# Reading the interface of a minibinder against a Stentor glutaredoxin protein

The target is a glutaredoxin domain-containing protein from Stentor coeruleus. The site is mostly helical, with neighbouring loops and a little strand, and mixes hydrophobic side chains with acidic and other polar ones.

Target sequence: MGCQYSGYNNNDEIQTNISEPLIDIIKCQFEEYKVLVYSKSDCEDSQKVKQIFRQNDITFEYFEVDNMNEGPQLLVILQKITSRKNPPFVFIKGKFYGSSKEVKNGFASGELSKALLN

The starting binder has 71 residues and meets the site with two helices: QSLEEKKEEVKKMGANVRFLFLKSLNEWFDFQKQGGEDKEEKKRLEAKAKAIEKKYKEYIRLKKELEKELQ

A model of the two together, with the target as the first chain:
């Protein structure tokens, strides 16, 4: 049983014309990180998301775009693919979940826990 | 190589492969917006994506090796 597309249920779904190696990379991300956060070190909303994950024992990885080589270019790319202006950009199972508002609301409603369990 | 240096090296590899992946994905979306008909550009993008896949798999291998050393 390998990685499959069945977990993608949003408008940012992977196109059928996307190159197969990119699809394979996305599948590998499911094996490495269930939760991935692109954040900014001086961003309060980024810290709130990390705190929510830590307080609830949710394993996650994060990258601070302001501390990365070519961080400004990466930010532009993230804004384009997520349609959001500001960090944090939260990805669950390789799919864009939202920013701090969506994480807070999803945790309060239980939808975030369901998305993590699958 | 110290354990701390190895941790930093692996972290940098991860950031690099994710940046390359997101950049390639963005180039693919731009290609589709331009009509997606240039066969040479398509081949270039596919070759780039394949090279990134290789780097990503190596990064995962090294990260798992490091995690075993930290246990």
């Amino acid at each position: 049983m390998g990685c499959q597309y069945s977990g993608y249920n949003n408008n940012d779904e992977i196109q059928t014309n996307i190159s197969e190696p990119l699809i394979d990379i996305i599948k590998c991300q499911f094996e490495e990180y269930k939760v991935l956060v692109y954040s900014k070190s001086d961003c309060e909303d980024s810290q709130k998301v990390k705190q929510i994950f830590r307080q609830n024992d949710i394993t996650f990885e994060y990258f601070e775009v302001d501390n990365m080589n070519e961080g400004p270019q990466l930010l532009v790319i993230l804004q384009k693919i997520t349609s959001r202006k500001n960090p944090p950009f939260v990805f669950i199972k390789g799919k864009f979940y939202g920013s701090s508002k969506e994480v807070k609301n999803g945790f309060a409603s239980g939808e975030l826990s369901k998305a993590l369990l699958n | 190589q110290s354990l701390e240096e190895k941790k930093e090296e692996v972290k940098k590899m991860g950031a690099n492969v994710r940046f390359l992946f997101l950049k390639s994905l963005n180039e693919w979306f731009d290609f589709q917006k331009q009509g997606g008909e240039d066969k040479e550009e398509k081949k270039r993008l596919e070759a780039k994506a394949k090279a990134i896949e290789k780097k990503y798999k190596e990064y995962i291998r090294l990260k798992k090796e490091l995690e075993k050393e930290l246990q």

All structures and outcomes here are model predictions, with no experimental check. Each design is compared with the reference, meaning the best design so far, and its changes carry forward only if it becomes the new reference.

## The helix 2 tyrosines and their companions

Tyr56Asp with Tyr59Val is predicted to weaken binding. In the reference, binder Tyr56 lies across the target's Ile25, Cys28 and Gln29 and hydrogen-bonds to Glu32, while binder Tyr59 hydrogen-bonds to the target's Glu32 and Tyr33. The new design cannot be placed reliably. Swapping a ring for a carboxylate near a glutamate could be costly, but the two changes cannot be separated.

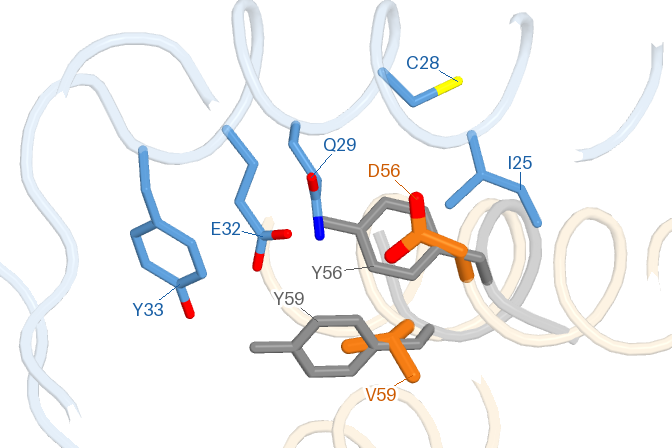
Tyr56Asp and Tyr59Val by target Ile25, Cys28, Gln29, Glu32 and Tyr33, with old side chains gray, new ones orange and target residues blue. Only one of the repeated predictions is pictured each time, with dashes for its possible hydrogen bonds; the discussion ignores those that don't recur across predictions.

With Leu22Ile and Tyr56Ala, predicted affinity is reduced. Binder Leu22, on helix 1, rests against the target's Tyr38 and Leu74 in the reference, and again no dependable pose emerges. Isoleucine branches closer to the backbone and alanine removes the ring at 56, so either could be responsible.

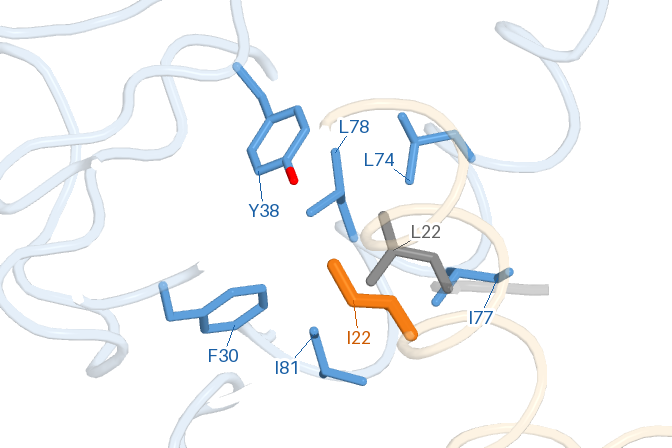
Leu22Ile among target residues including Tyr38, Leu74 and Ile77.

For Lys55Glu with Tyr59Leu, the computed verdict is strongly stabilizing for binding. Position 55 has no lasting target contact either way, and Leu59 gives up the tyrosine's hydrogen bonds, only grazing the target's Glu32. The pose shifts, however. Binder Phe21 reaches target Leu74, binder Leu22 trades target Tyr38 for Met68 and Glu70, and binder Phe19 leaves target Glu70 and Gln73. The gain may come from this reseating, though neither change can be credited alone. This becomes the reference.

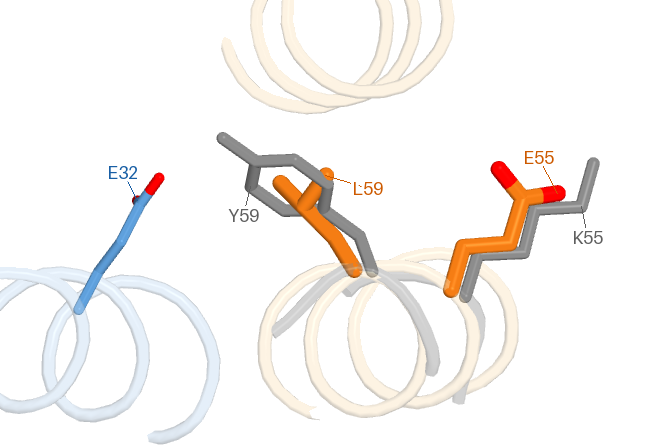
Tyr59Leu and Lys55Glu, shown with target Glu32.

## Helix 1 and the rim of the site

Asn26Ser greatly weakens predicted binding. In the shifted pose, binder Asn26 hydrogen-bonds to the target's Glu70 and Gln73. Serine holds no lasting contact, probably because it is too short, and binder Phe21, Leu22 and Leu25 each lose contact in the same region.

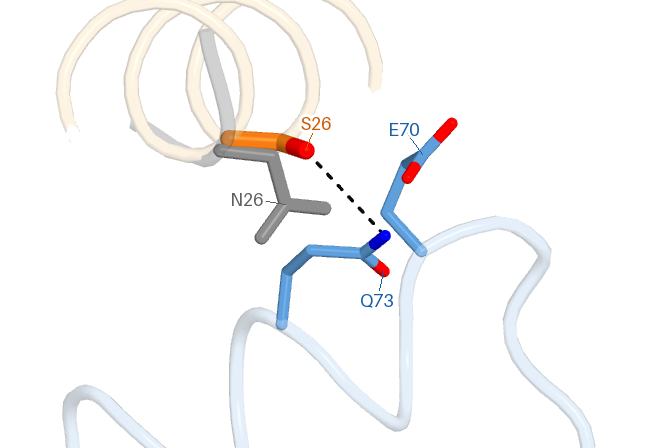
Asn26Ser beside target Glu70 and Gln73.

Expected affinity after Lys57His is much reduced. The binder's lysine, on helix 2, leans against the target's Cys28, which histidine only brushes, and binder Phe21 loses target Leu74. A long, flexible chain may fit this rim better than a ring, although the contacts hardly explain so large a drop.

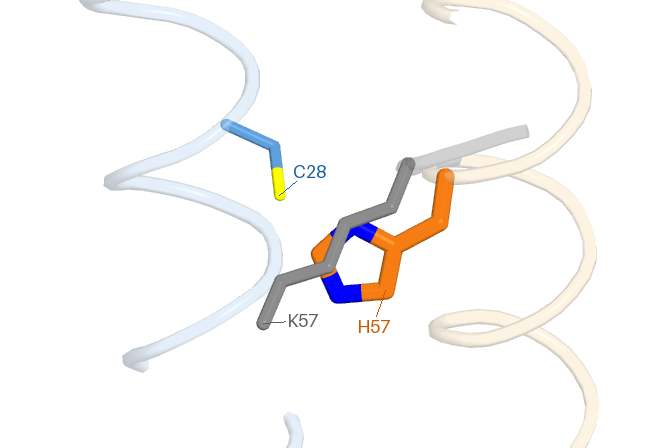
Lys57His next to target Cys28.

Phe29Tyr comes out as strongly destabilizing for the modelled complex. Binder Phe29 nestles against the target's Ile18, Gln73 and Val76, whereas the tyrosine design has no trustworthy placement. The added hydroxyl presumably lacks either room or a hydrogen-bond partner.

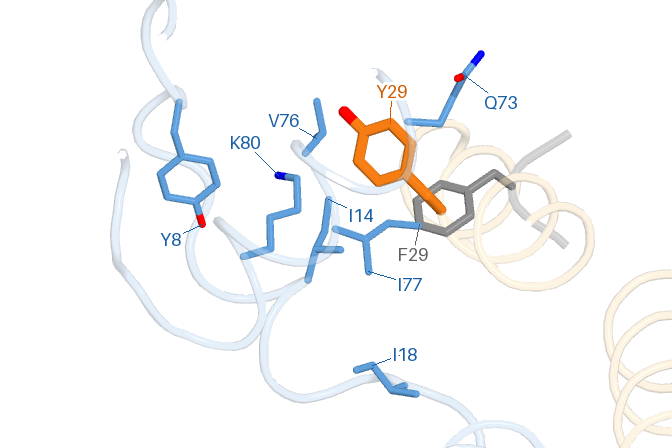
Phe29Tyr surrounded by target residues including Ile18, Gln73 and Val76.

Gln32Leu is predicted to strengthen binding substantially. The binder's glutamine only skims the target's Asn17, while leucine settles against it. On helix 2, binder Glu46 gains target Pro21 and binder Ile60 gains target Glu32, though binder Ala49 loses target Leu22. A nonpolar side chain is cheaper to bury than an unpaired amide, which may explain the gain. This is the new reference.

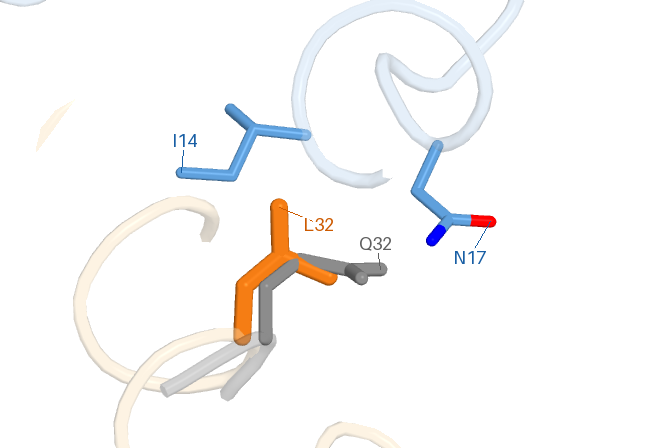
Gln32Leu near target Ile14 and Asn17.

## Helix 2 along the target's Pro21 to Glu32 stretch

Computed affinity falls sharply with Ala49Gln. Binder Ala49 sits against the target's Pro21, and the glutamine design yields no reliable pose. A longer side chain may be hard to accommodate in this particular reference, but there are no new contacts to confirm that.

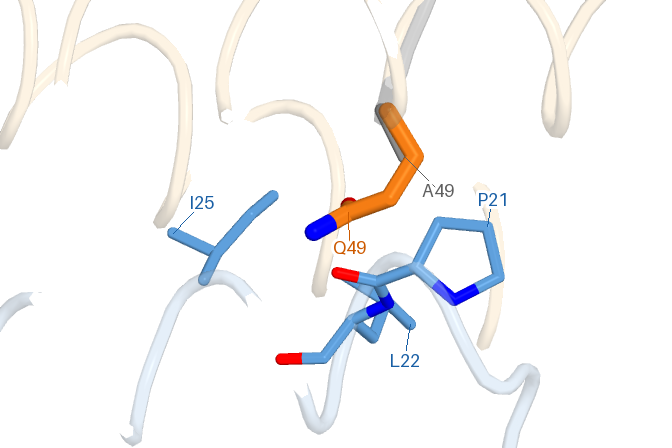
Ala49Gln facing target Pro21, Leu22 and Ile25.

The prediction for Ile60Leu is heavily destabilizing. Binder Ile60 touches the target's Cys28 and Glu32, while leucine exchanges Cys28 for Glu31. Binder Tyr56 also loses its hydrogen bond to target Glu32, binder Glu53 leaves target Asp24, and binder Phe29 leaves target Tyr8. The side chains are the same size, so branching seems to matter.

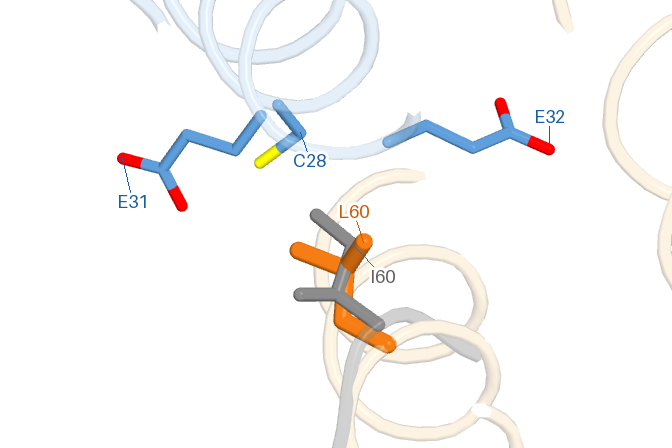
Ile60Leu with target Cys28, Glu31 and Glu32.

Glu53Phe strengthens modelled binding. The binder's glutamate sits close to the like-charged target Asp24. Phenylalanine keeps that contact without the charge and extends over the target's Ile25 and Cys28, although binder Ile60 loses target Glu32. Relief of repulsion and added nonpolar burial probably both help. This design takes over as the reference.

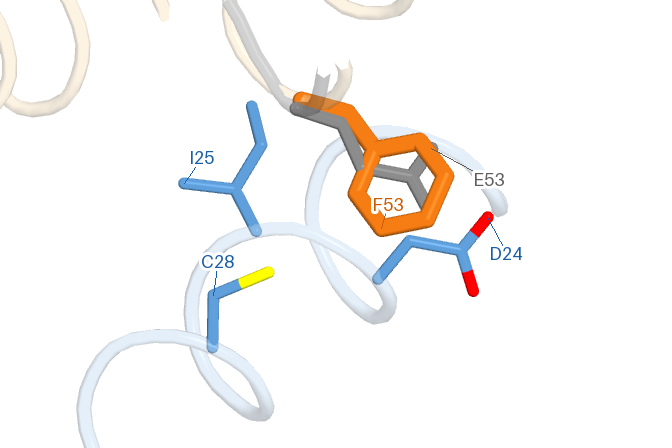
Glu53Phe against target Asp24, Ile25 and Cys28.

## Core and outer positions on both helices

Predicted affinity after Leu3Ile with Leu25Ile is essentially unchanged. Binder position 3 stays clear of the target. At binder position 25, isoleucine retains the target's Gln73 and Ile77 but lets go of Leu74. Binder Asn26, Trp28 and Phe29 gain contacts while binder Leu32 loses one, so the effects may cancel. The reference stays.

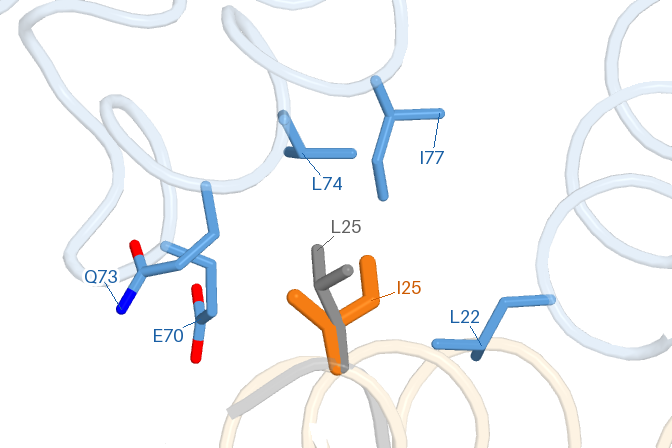
Leu25Ile among target residues including Gln73, Leu74 and Ile77.

Tyr56Val is computed to be destabilizing for binding. Binder Tyr56 covers the target's Ile25, Cys28, Gln29 and Glu32, hydrogen-bonding to the last two. Valine loses those bonds and makes only glancing contact. This isolated change suggests that the ring's reach and its hydroxyl are useful, in keeping with the paired designs carrying aspartate or alanine here.

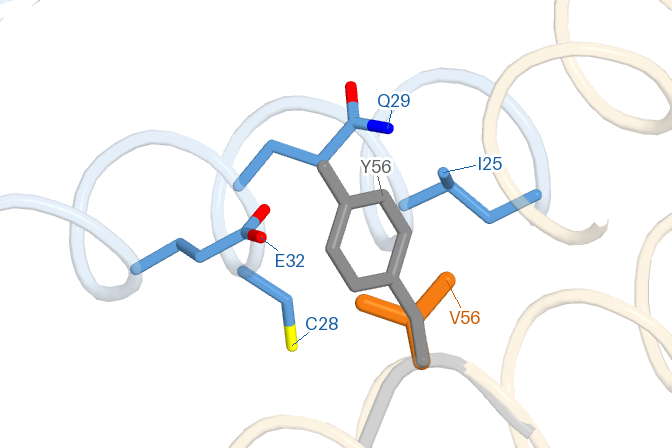
Tyr56Val opposite target Ile25, Cys28, Gln29 and Glu32.

Glu27Asp leaves predicted binding about the same. Neither binder side chain makes lasting contact with the target, and the charge is preserved, so little effect is unsurprising. The change is not carried forward.

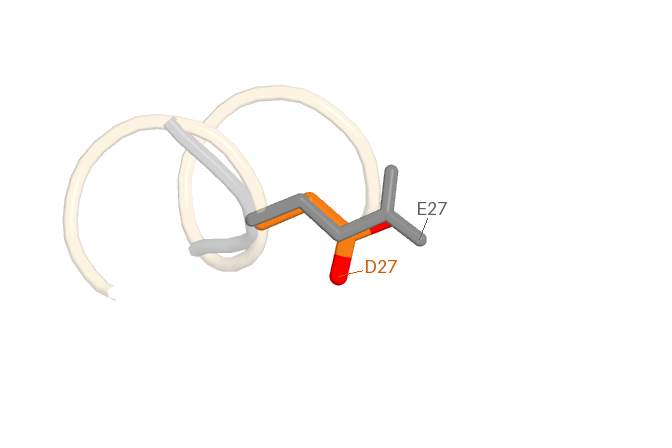
Glu27Asp, with no target residue near enough to draw.

With Ala49Gln, now on the reference containing Phe53, expected affinity is roughly unchanged. The glutamine keeps alanine's contact with the target's Pro21, reaches target Leu22 and hydrogen-bonds to target Ser19, yet brings no net gain, so alanine stays. Only Glu53Phe separates this from the earlier Ala49Gln design. Perhaps that ring, one helical turn away, anchors the helix well enough to tolerate glutamine.

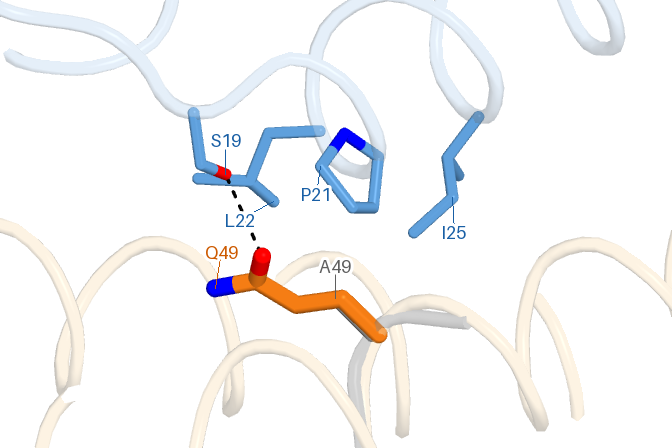
Ala49Gln beside target Ser19, Pro21, Leu22 and Ile25.

The modelled verdict on Ile52Trp is severely destabilizing. Binder Ile52 meets the target's Ile25, and with tryptophan the complex has no dependable arrangement. The indole is probably too bulky for that space.

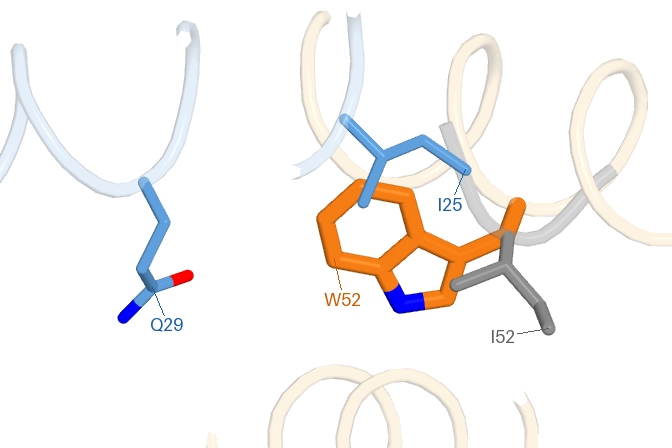
Ile52Trp near target Ile25 and Gln29.

Phe21Ala with Ile52Thr is predicted to weaken binding drastically. In the reference, binder Phe21 contacts the target's Leu22, Ile25, Ile26 and Leu74, with binder Ile52 also on target Ile25. The new design cannot be positioned with confidence. Both changes remove hydrophobic surface from one patch, a plausible cause, but their shares are unknown.

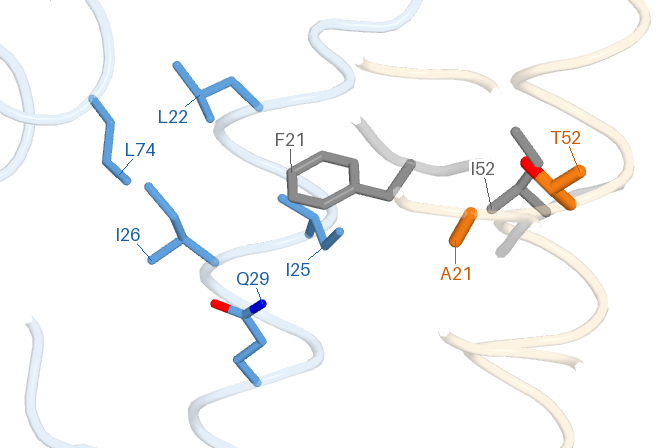
Phe21Ala and Ile52Thr with target Leu22, Ile25, Ile26, Gln29 and Leu74.

## What this target wants from a binder

The best design overall combines Gln32Leu, Glu53Phe, Lys55Glu and Tyr59Leu. It is predicted to bind far better than the start, with a confidently modelled interface.

Final sequence: QSLEEKKEEVKKMGANVRFLFLKSLNEWFDFLKQGGEDKEEKKRLEAKAKAIFKEYKELIRLKKELEKELQ

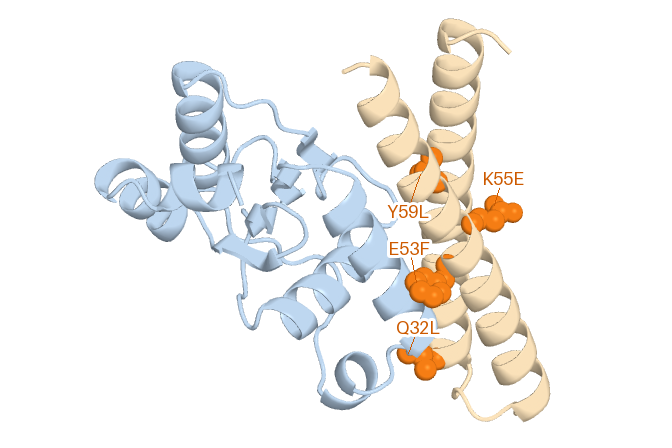
The final complex, with the target pale blue, the binder pale orange and side chains that differ from the start as orange spheres.

On binder helix 1, the predictions favor phenylalanine at 29, an asparagine at 26 that can reach the target's Gln73, and leucine at 32 against the target's Ile14 and Asn17. Binder Phe21 spans the central hydrophobic patch, though it was never changed alone.

On binder helix 2, they favor isoleucine at 52 and 60, phenylalanine at 53, tyrosine at 56 and lysine at 57, together covering the target's Ile25 and Cys28. The Glu55 and Leu59 pair is favored as a unit. Binder Arg18 and Lys63 form salt bridges with the target's Glu32, but neither was varied.

The predictions argue against an acid facing the target's Asp24, shorter side chains at binder positions 26 and 56, and a bulky ring at 52. Glutamine at 49 is neutral at best. Conservative swaps appear tolerated at binder positions 3, 25 and 27, but at 29 and 60 even a hydroxyl or a shifted branch carries a large predicted cost.